# Editing a minibinder against angiotensin-converting enzyme 2

The target was a flowering-plant protein annotated as angiotensin-converting enzyme 2.

Target sequence: MAADSSASYIRMVQHLIEKCLLFHMTLEECEEALSKHANIKPVITSTVWKELEKENKSFFEAYSQEREERRSKEEIRQMFSHSTLQDSPHA

Starting binder: PPSLEGYAPEFQEDIREFAEFAESFEDSEEILSREGIRNIVKYLEETGRLRMAKAFRRVFLGE

Every structure and binding effect described here was a computational prediction, not a measurement.

## Aromatic contacts and the target's H37

Step 1 made the edits Y7L+L32I+F56W, which seemed to hurt predicted binding badly. In the starting binder, Y7 lay against the target's M25 and A33, L32 against its Y9, K41 and I44, and F56 against its I10, T47 and V48. The variant could not be placed reliably on the target. Tryptophan may have been too bulky, but no single edit could be blamed. The starting design remained the incumbent, the best so far.

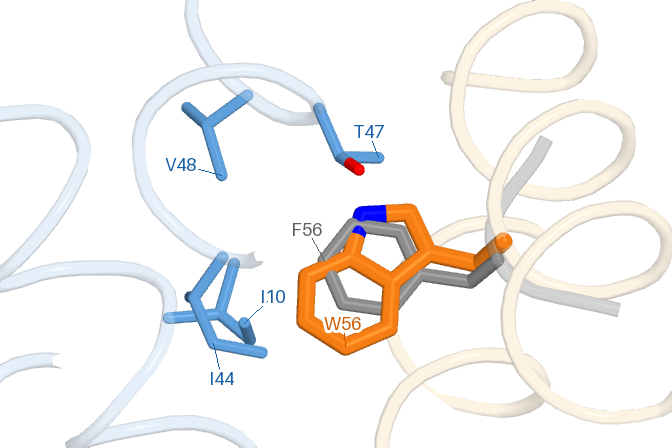
F56W beside the target's I10, I44, T47 and V48, with the old side chain gray, the new one orange and target residues blue. Here and below, any dashes link polar atoms that lie close in one sampled model; only those that persist from model to model count as bonds in the text.

Step 2 was Y43F, and the prediction, in a word, was neutral. On the binder's third helix, either ring rested against the target's A7, I10 and R11, which suggested that the tyrosine hydroxyl added little. The edit was not kept.

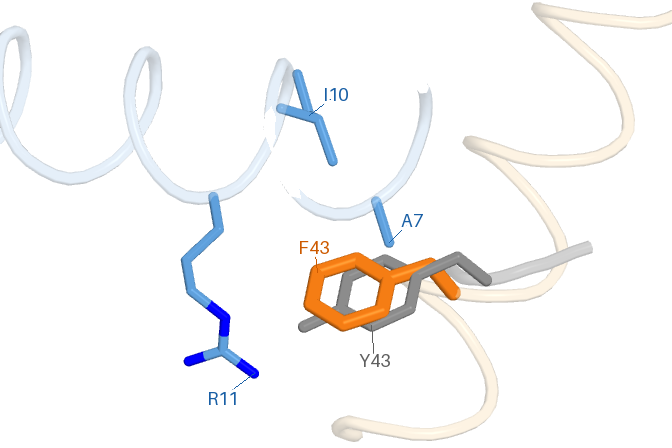
Y43F with the target's A7, I10 and R11.

Step 3 put A19R on the first helix: a probable improvement in predicted binding. Alanine had only grazed the target's H37, whereas the longer arginine donated a hydrogen bond to that residue's backbone, plausibly the source of the gain. Elsewhere, binder I15 picked up target L16, and binder R49 lost its salt bridge to target E55. This variant became the incumbent.

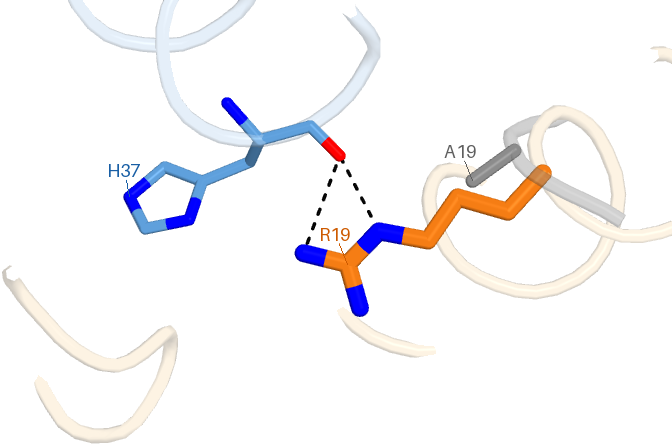
A19R next to the target's H37.

## The first helix and its neighbours

With F18M+L32Y+G36Q in place at step 4, the binder was predicted to fall far short of the incumbent. Methionine at binder position 18 touched the same target residues as the phenylalanine: Y9, M12, V13, L16, A38 and I40. Binder Y32 kept the leucine's partners and added hydrogen bonds to the target's Y9 and the backbone of its N39 and K41. Binder Q36 hydrogen-bonded to target S6, which glycine had hardly reached. These contacts did not explain the loss.

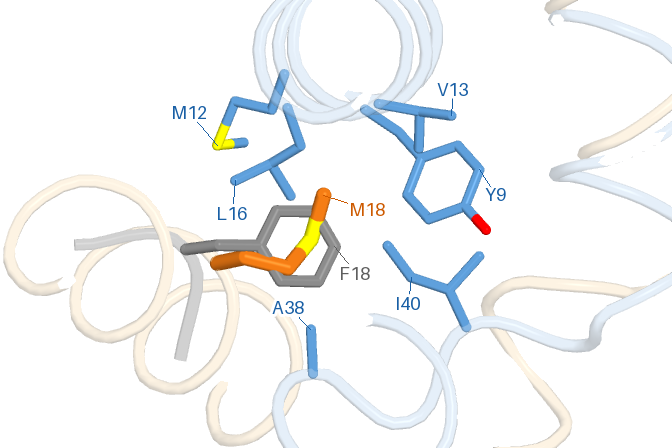
F18M among the target's Y9, M12, V13, L16, A38 and I40.

Step 5, F11V+F18Y+F56D, appeared to do severe harm to modelled binding. Binder F11 had nestled among the target's K19, C20, F23 and L34, while binder F18 and F56 covered their own largely nonpolar patches. No dependable bound arrangement emerged. Removing one ring, adding a hydroxyl to another and replacing the third with a charge could each have disrupted hydrophobic packing.

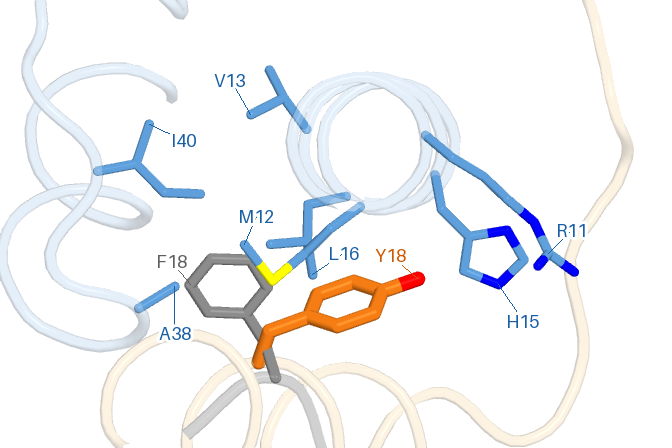
F18Y with target residues including M12, V13, L16, A38 and I40.

For step 6, N39D, the one-word prediction was neutral. Aspartate on the third helix leaned on the target's A3 just as asparagine had, so this spot apparently tolerated a charge. Binder R49 regained its salt bridge to target E55, and binder E17 lost touch with target M12. The incumbent stayed.

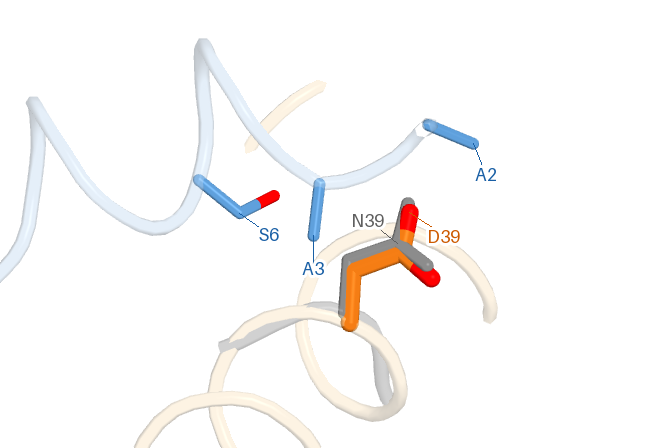
N39D near the target's A2, A3 and S6.

Step 7 tried Y7F+I15V+R19K on the target: a probable impairment, by computation. The binder's ring at position 7 moved from target M25, A33 and H37 to F23 and M25. Binder V15 kept target H37 but traded L16 for A38. The new lysine touched target H37 and A38 without making arginine's backbone hydrogen bond. That missing bond was a reasonable suspect, though the edits were not separated.

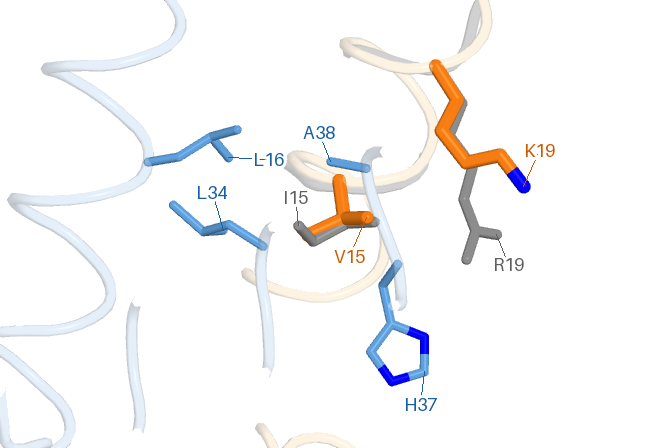
I15V and R19K with the target's L16, L34, H37 and A38.

With F18Q alone at step 8, the binder was predicted to underperform the incumbent by a wide margin. Glutamine retained the target's M12 and L16 and reached its H15, but let go of its Y9, V13, A38 and I40. The phenylalanine had bridged two target helices, and a polar amide was presumably a poor filler for the greasy space between them.

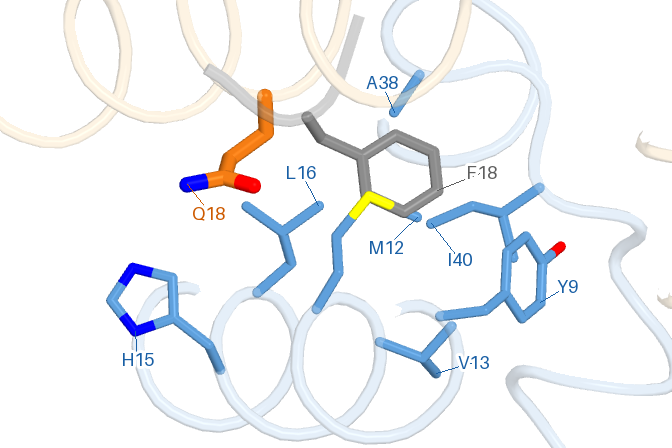
F18Q amid the target's Y9, M12, V13, H15, L16, A38 and I40.

## The second helix and the loop before it

Step 9, L32W, seemed to weaken predicted binding. Leucine on the second helix had fitted against the target's Y9, K41 and I44. Tryptophan held on to Y9 and I44 but lost K41, so the broad, rigid ring may have matched this surface less well than a compact aliphatic side chain. Leucine stayed.

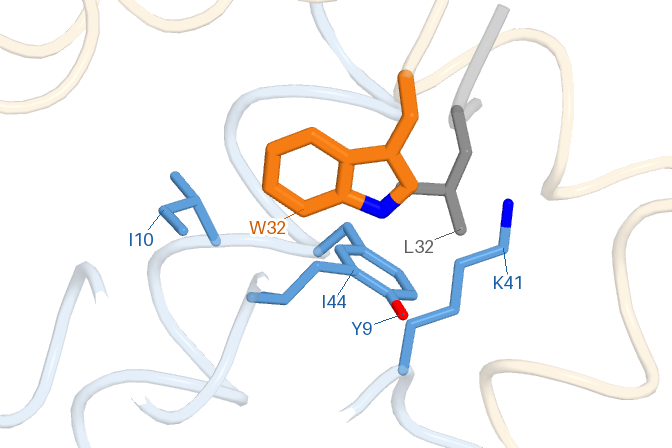
L32W beside the target's Y9, I10, K41 and I44.

Step 10 was F25S, and its computed effect was best summed up as neutral. The loop phenylalanine had touched the target's S5, while serine found no lasting partner. Binder E17 and L32 also slipped away from target M12 and K41, respectively. This ring evidently contributed little, but the edit was not carried forward.

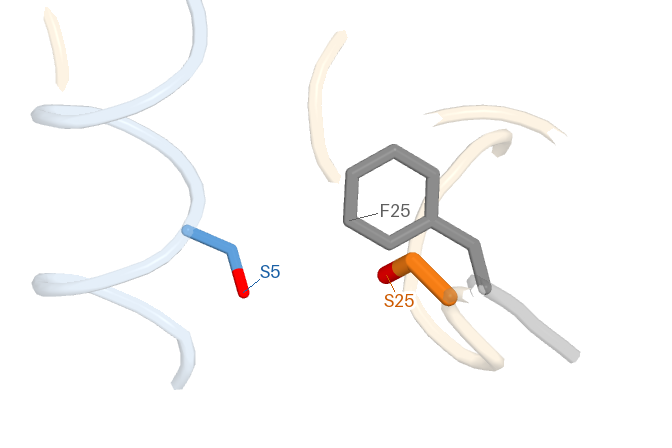
F25S with the target's S5.

## Along the first and fourth helices

Step 11 brought F11D: a probable, and large, impairment in predicted binding. Phenylalanine had lain among the target's K19, C20, F23 and L34, and the aspartate variant had no trustworthy placement. A nearby lysine might look inviting for an acid, but the site more likely depended on nonpolar contact, which lysine's long carbon chain can also offer.

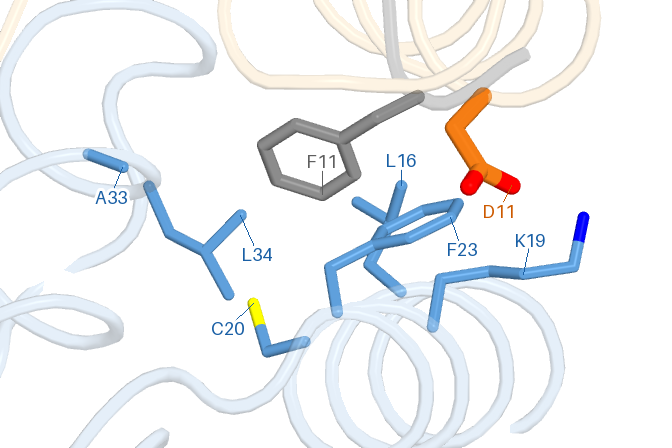
F11D, laid onto the earlier design's pose, with the target's L16, K19, C20, F23, A33 and L34.

Carrying S3H+F11W+N39F at step 12, the binder was expected to perform far below the incumbent. Binder S3 had only brushed target H37, and histidine there hydrogen-bonded to target K36. Binder W11 added target A33 to the phenylalanine's partners, and binder F39 reached target A2 as well as A3. Nothing in this richer set of contacts accounted for the drop.

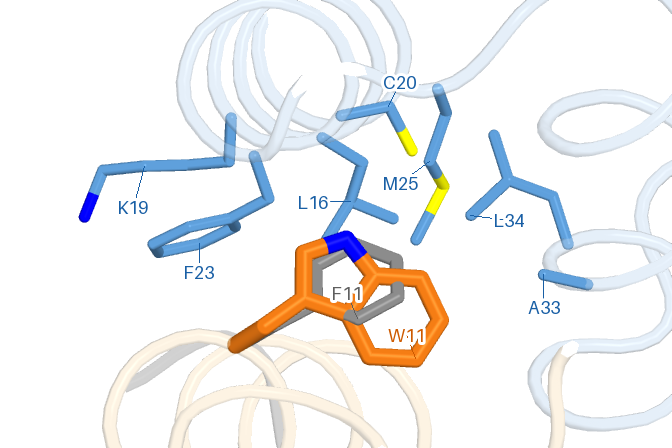
F11W among target residues including K19, C20, F23, A33 and L34.

Step 13, A55L, looked very damaging to modelled binding. Alanine on the fourth helix had sat against the target's E51, and with leucine the complex could no longer be modelled with confidence. Since this was the only edit, a likely reading was that the helices approached too closely here to admit a much larger side chain.

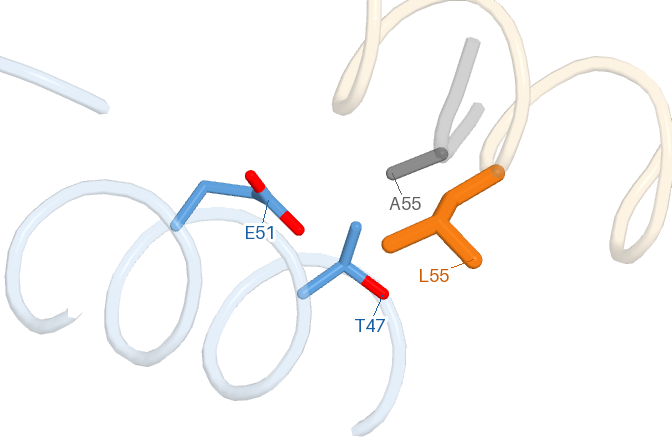
A55L next to the target's T47 and E51.

Step 14 combined Y7W+F18Y+F21V, and the prediction, in brief, was far worse. Binder W7 kept target M25 but exchanged A33 and H37 for F23. Binder Y18 met only the target's M12, H15 and L16, as glutamine had. Binder V21 lost the phenylalanine's hold on target S8, Y9 and M12. The shift at position 18 again suggested a dislike of polar groups, although any of the edits could have contributed.

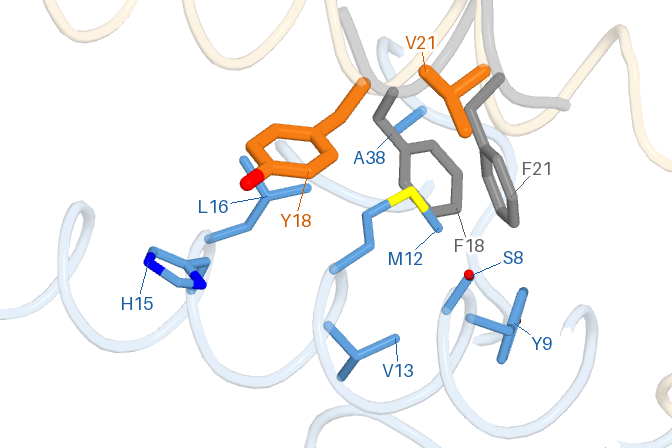
F18Y and F21V with the target's S8, Y9, M12, V13, H15, L16 and A38.

## The binder's loops and the target's Y9

Step 15 tested A8P against the target: a probable gain in computed binding. Like alanine, proline touched the target's F23. The new contacts lay at the binder's N terminus, where P1 met target E32 and K36, and the backbone of P2 hydrogen-bonded to target H37. Proline restricts backbone motion and may have steadied the loop leading into the first helix. A8P joined A19R in the incumbent.

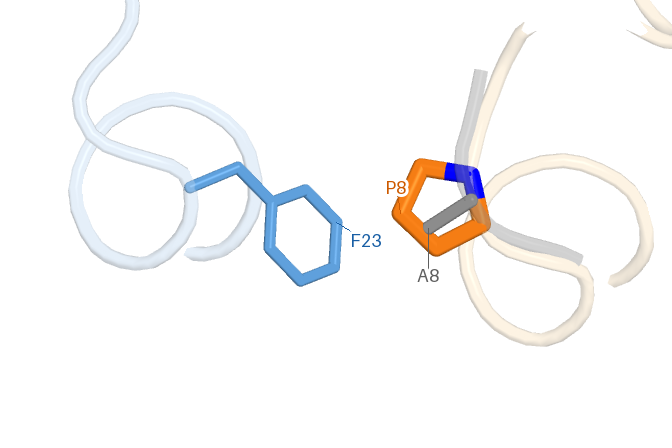
A8P beside the target's F23.

With A22M+F25V+R49Q in place at step 16, the binder was predicted to outperform the incumbent. Binder M22 reached the target's Y9, where alanine had made no consistent contact. Binder V25 only skimmed target S5, on which the phenylalanine had rested. Binder Q49 preserved arginine's hydrogen bond to target Q14 but gave up the E55 salt bridge, which had come and gone between models. Methionine against an aromatic ring was an attractive explanation, but no variant isolated it. All three edits were kept.

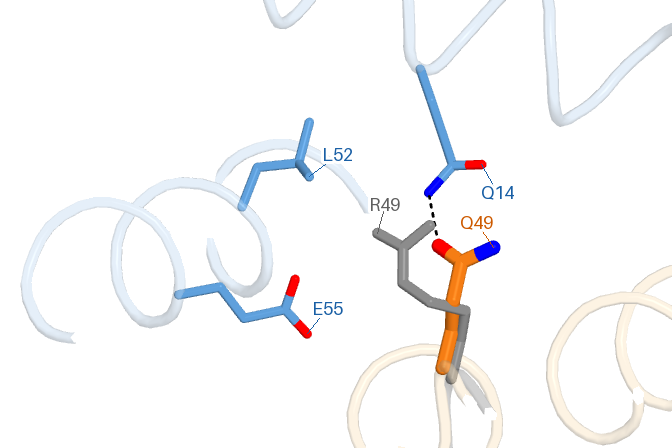
R49Q with the target's Q14, L52 and E55.

Step 17, I31L, seemed not to matter for predicted binding. On the second helix, both side chains lay against the target's S5 and Y9, so the position of the branch appeared unimportant. Binder I40 gained contact with target Y9, while binder N39 lost target A3. The incumbent was retained.

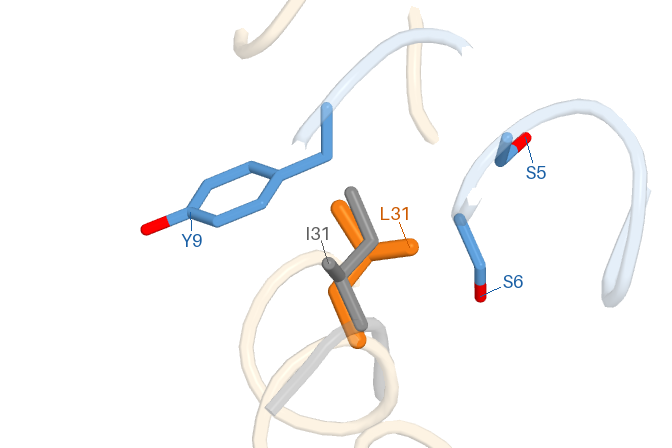
I31L near the target's S5, S6 and Y9.

## The whole interface

The best design came from step 16. It carried A8P+A19R+A22M+F25V+R49Q, had a confidently modelled interface, and was predicted to bind far better than the start.

Final binder: PPSLEGYPPEFQEDIREFREFMESVEDSEEILSREGIRNIVKYLEETGQLRMAKAFRRVFLGE

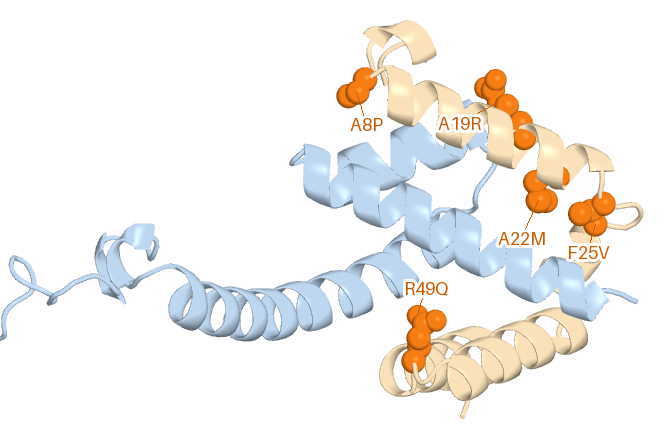
The final complex, with the target pale blue, the binder pale orange and the side chains that differ from the start as orange spheres.

The predictions favored a hydrophobic face anchored by phenylalanines at binder positions 11 and 18, the first beside the target's C20 and F23, the second spanning its Y9, M12, V13, L16, A38 and I40. They preferred leucine to tryptophan at binder position 32, and a small alanine at 55, opposite target E51. Binder F56 also looked worth preserving against target I10, T47 and V48, although it was only ever changed alongside other residues.

Around that core, the predictions favored proline at binder position 8 and an arginine at 19 able to reach the backbone of target H37. The binder's M22, V25 and Q49 helped as a group. Conservative swaps at binder positions 31, 39 and 43 made little difference, as did removing the ring at 25.

The changes to avoid in the binder were an acid at 11, a polar side chain at 18 and extra bulk at 32 or 55. Added contacts alone were a poor guide, since some variants gained hydrogen bonds and were still predicted to bind far worse.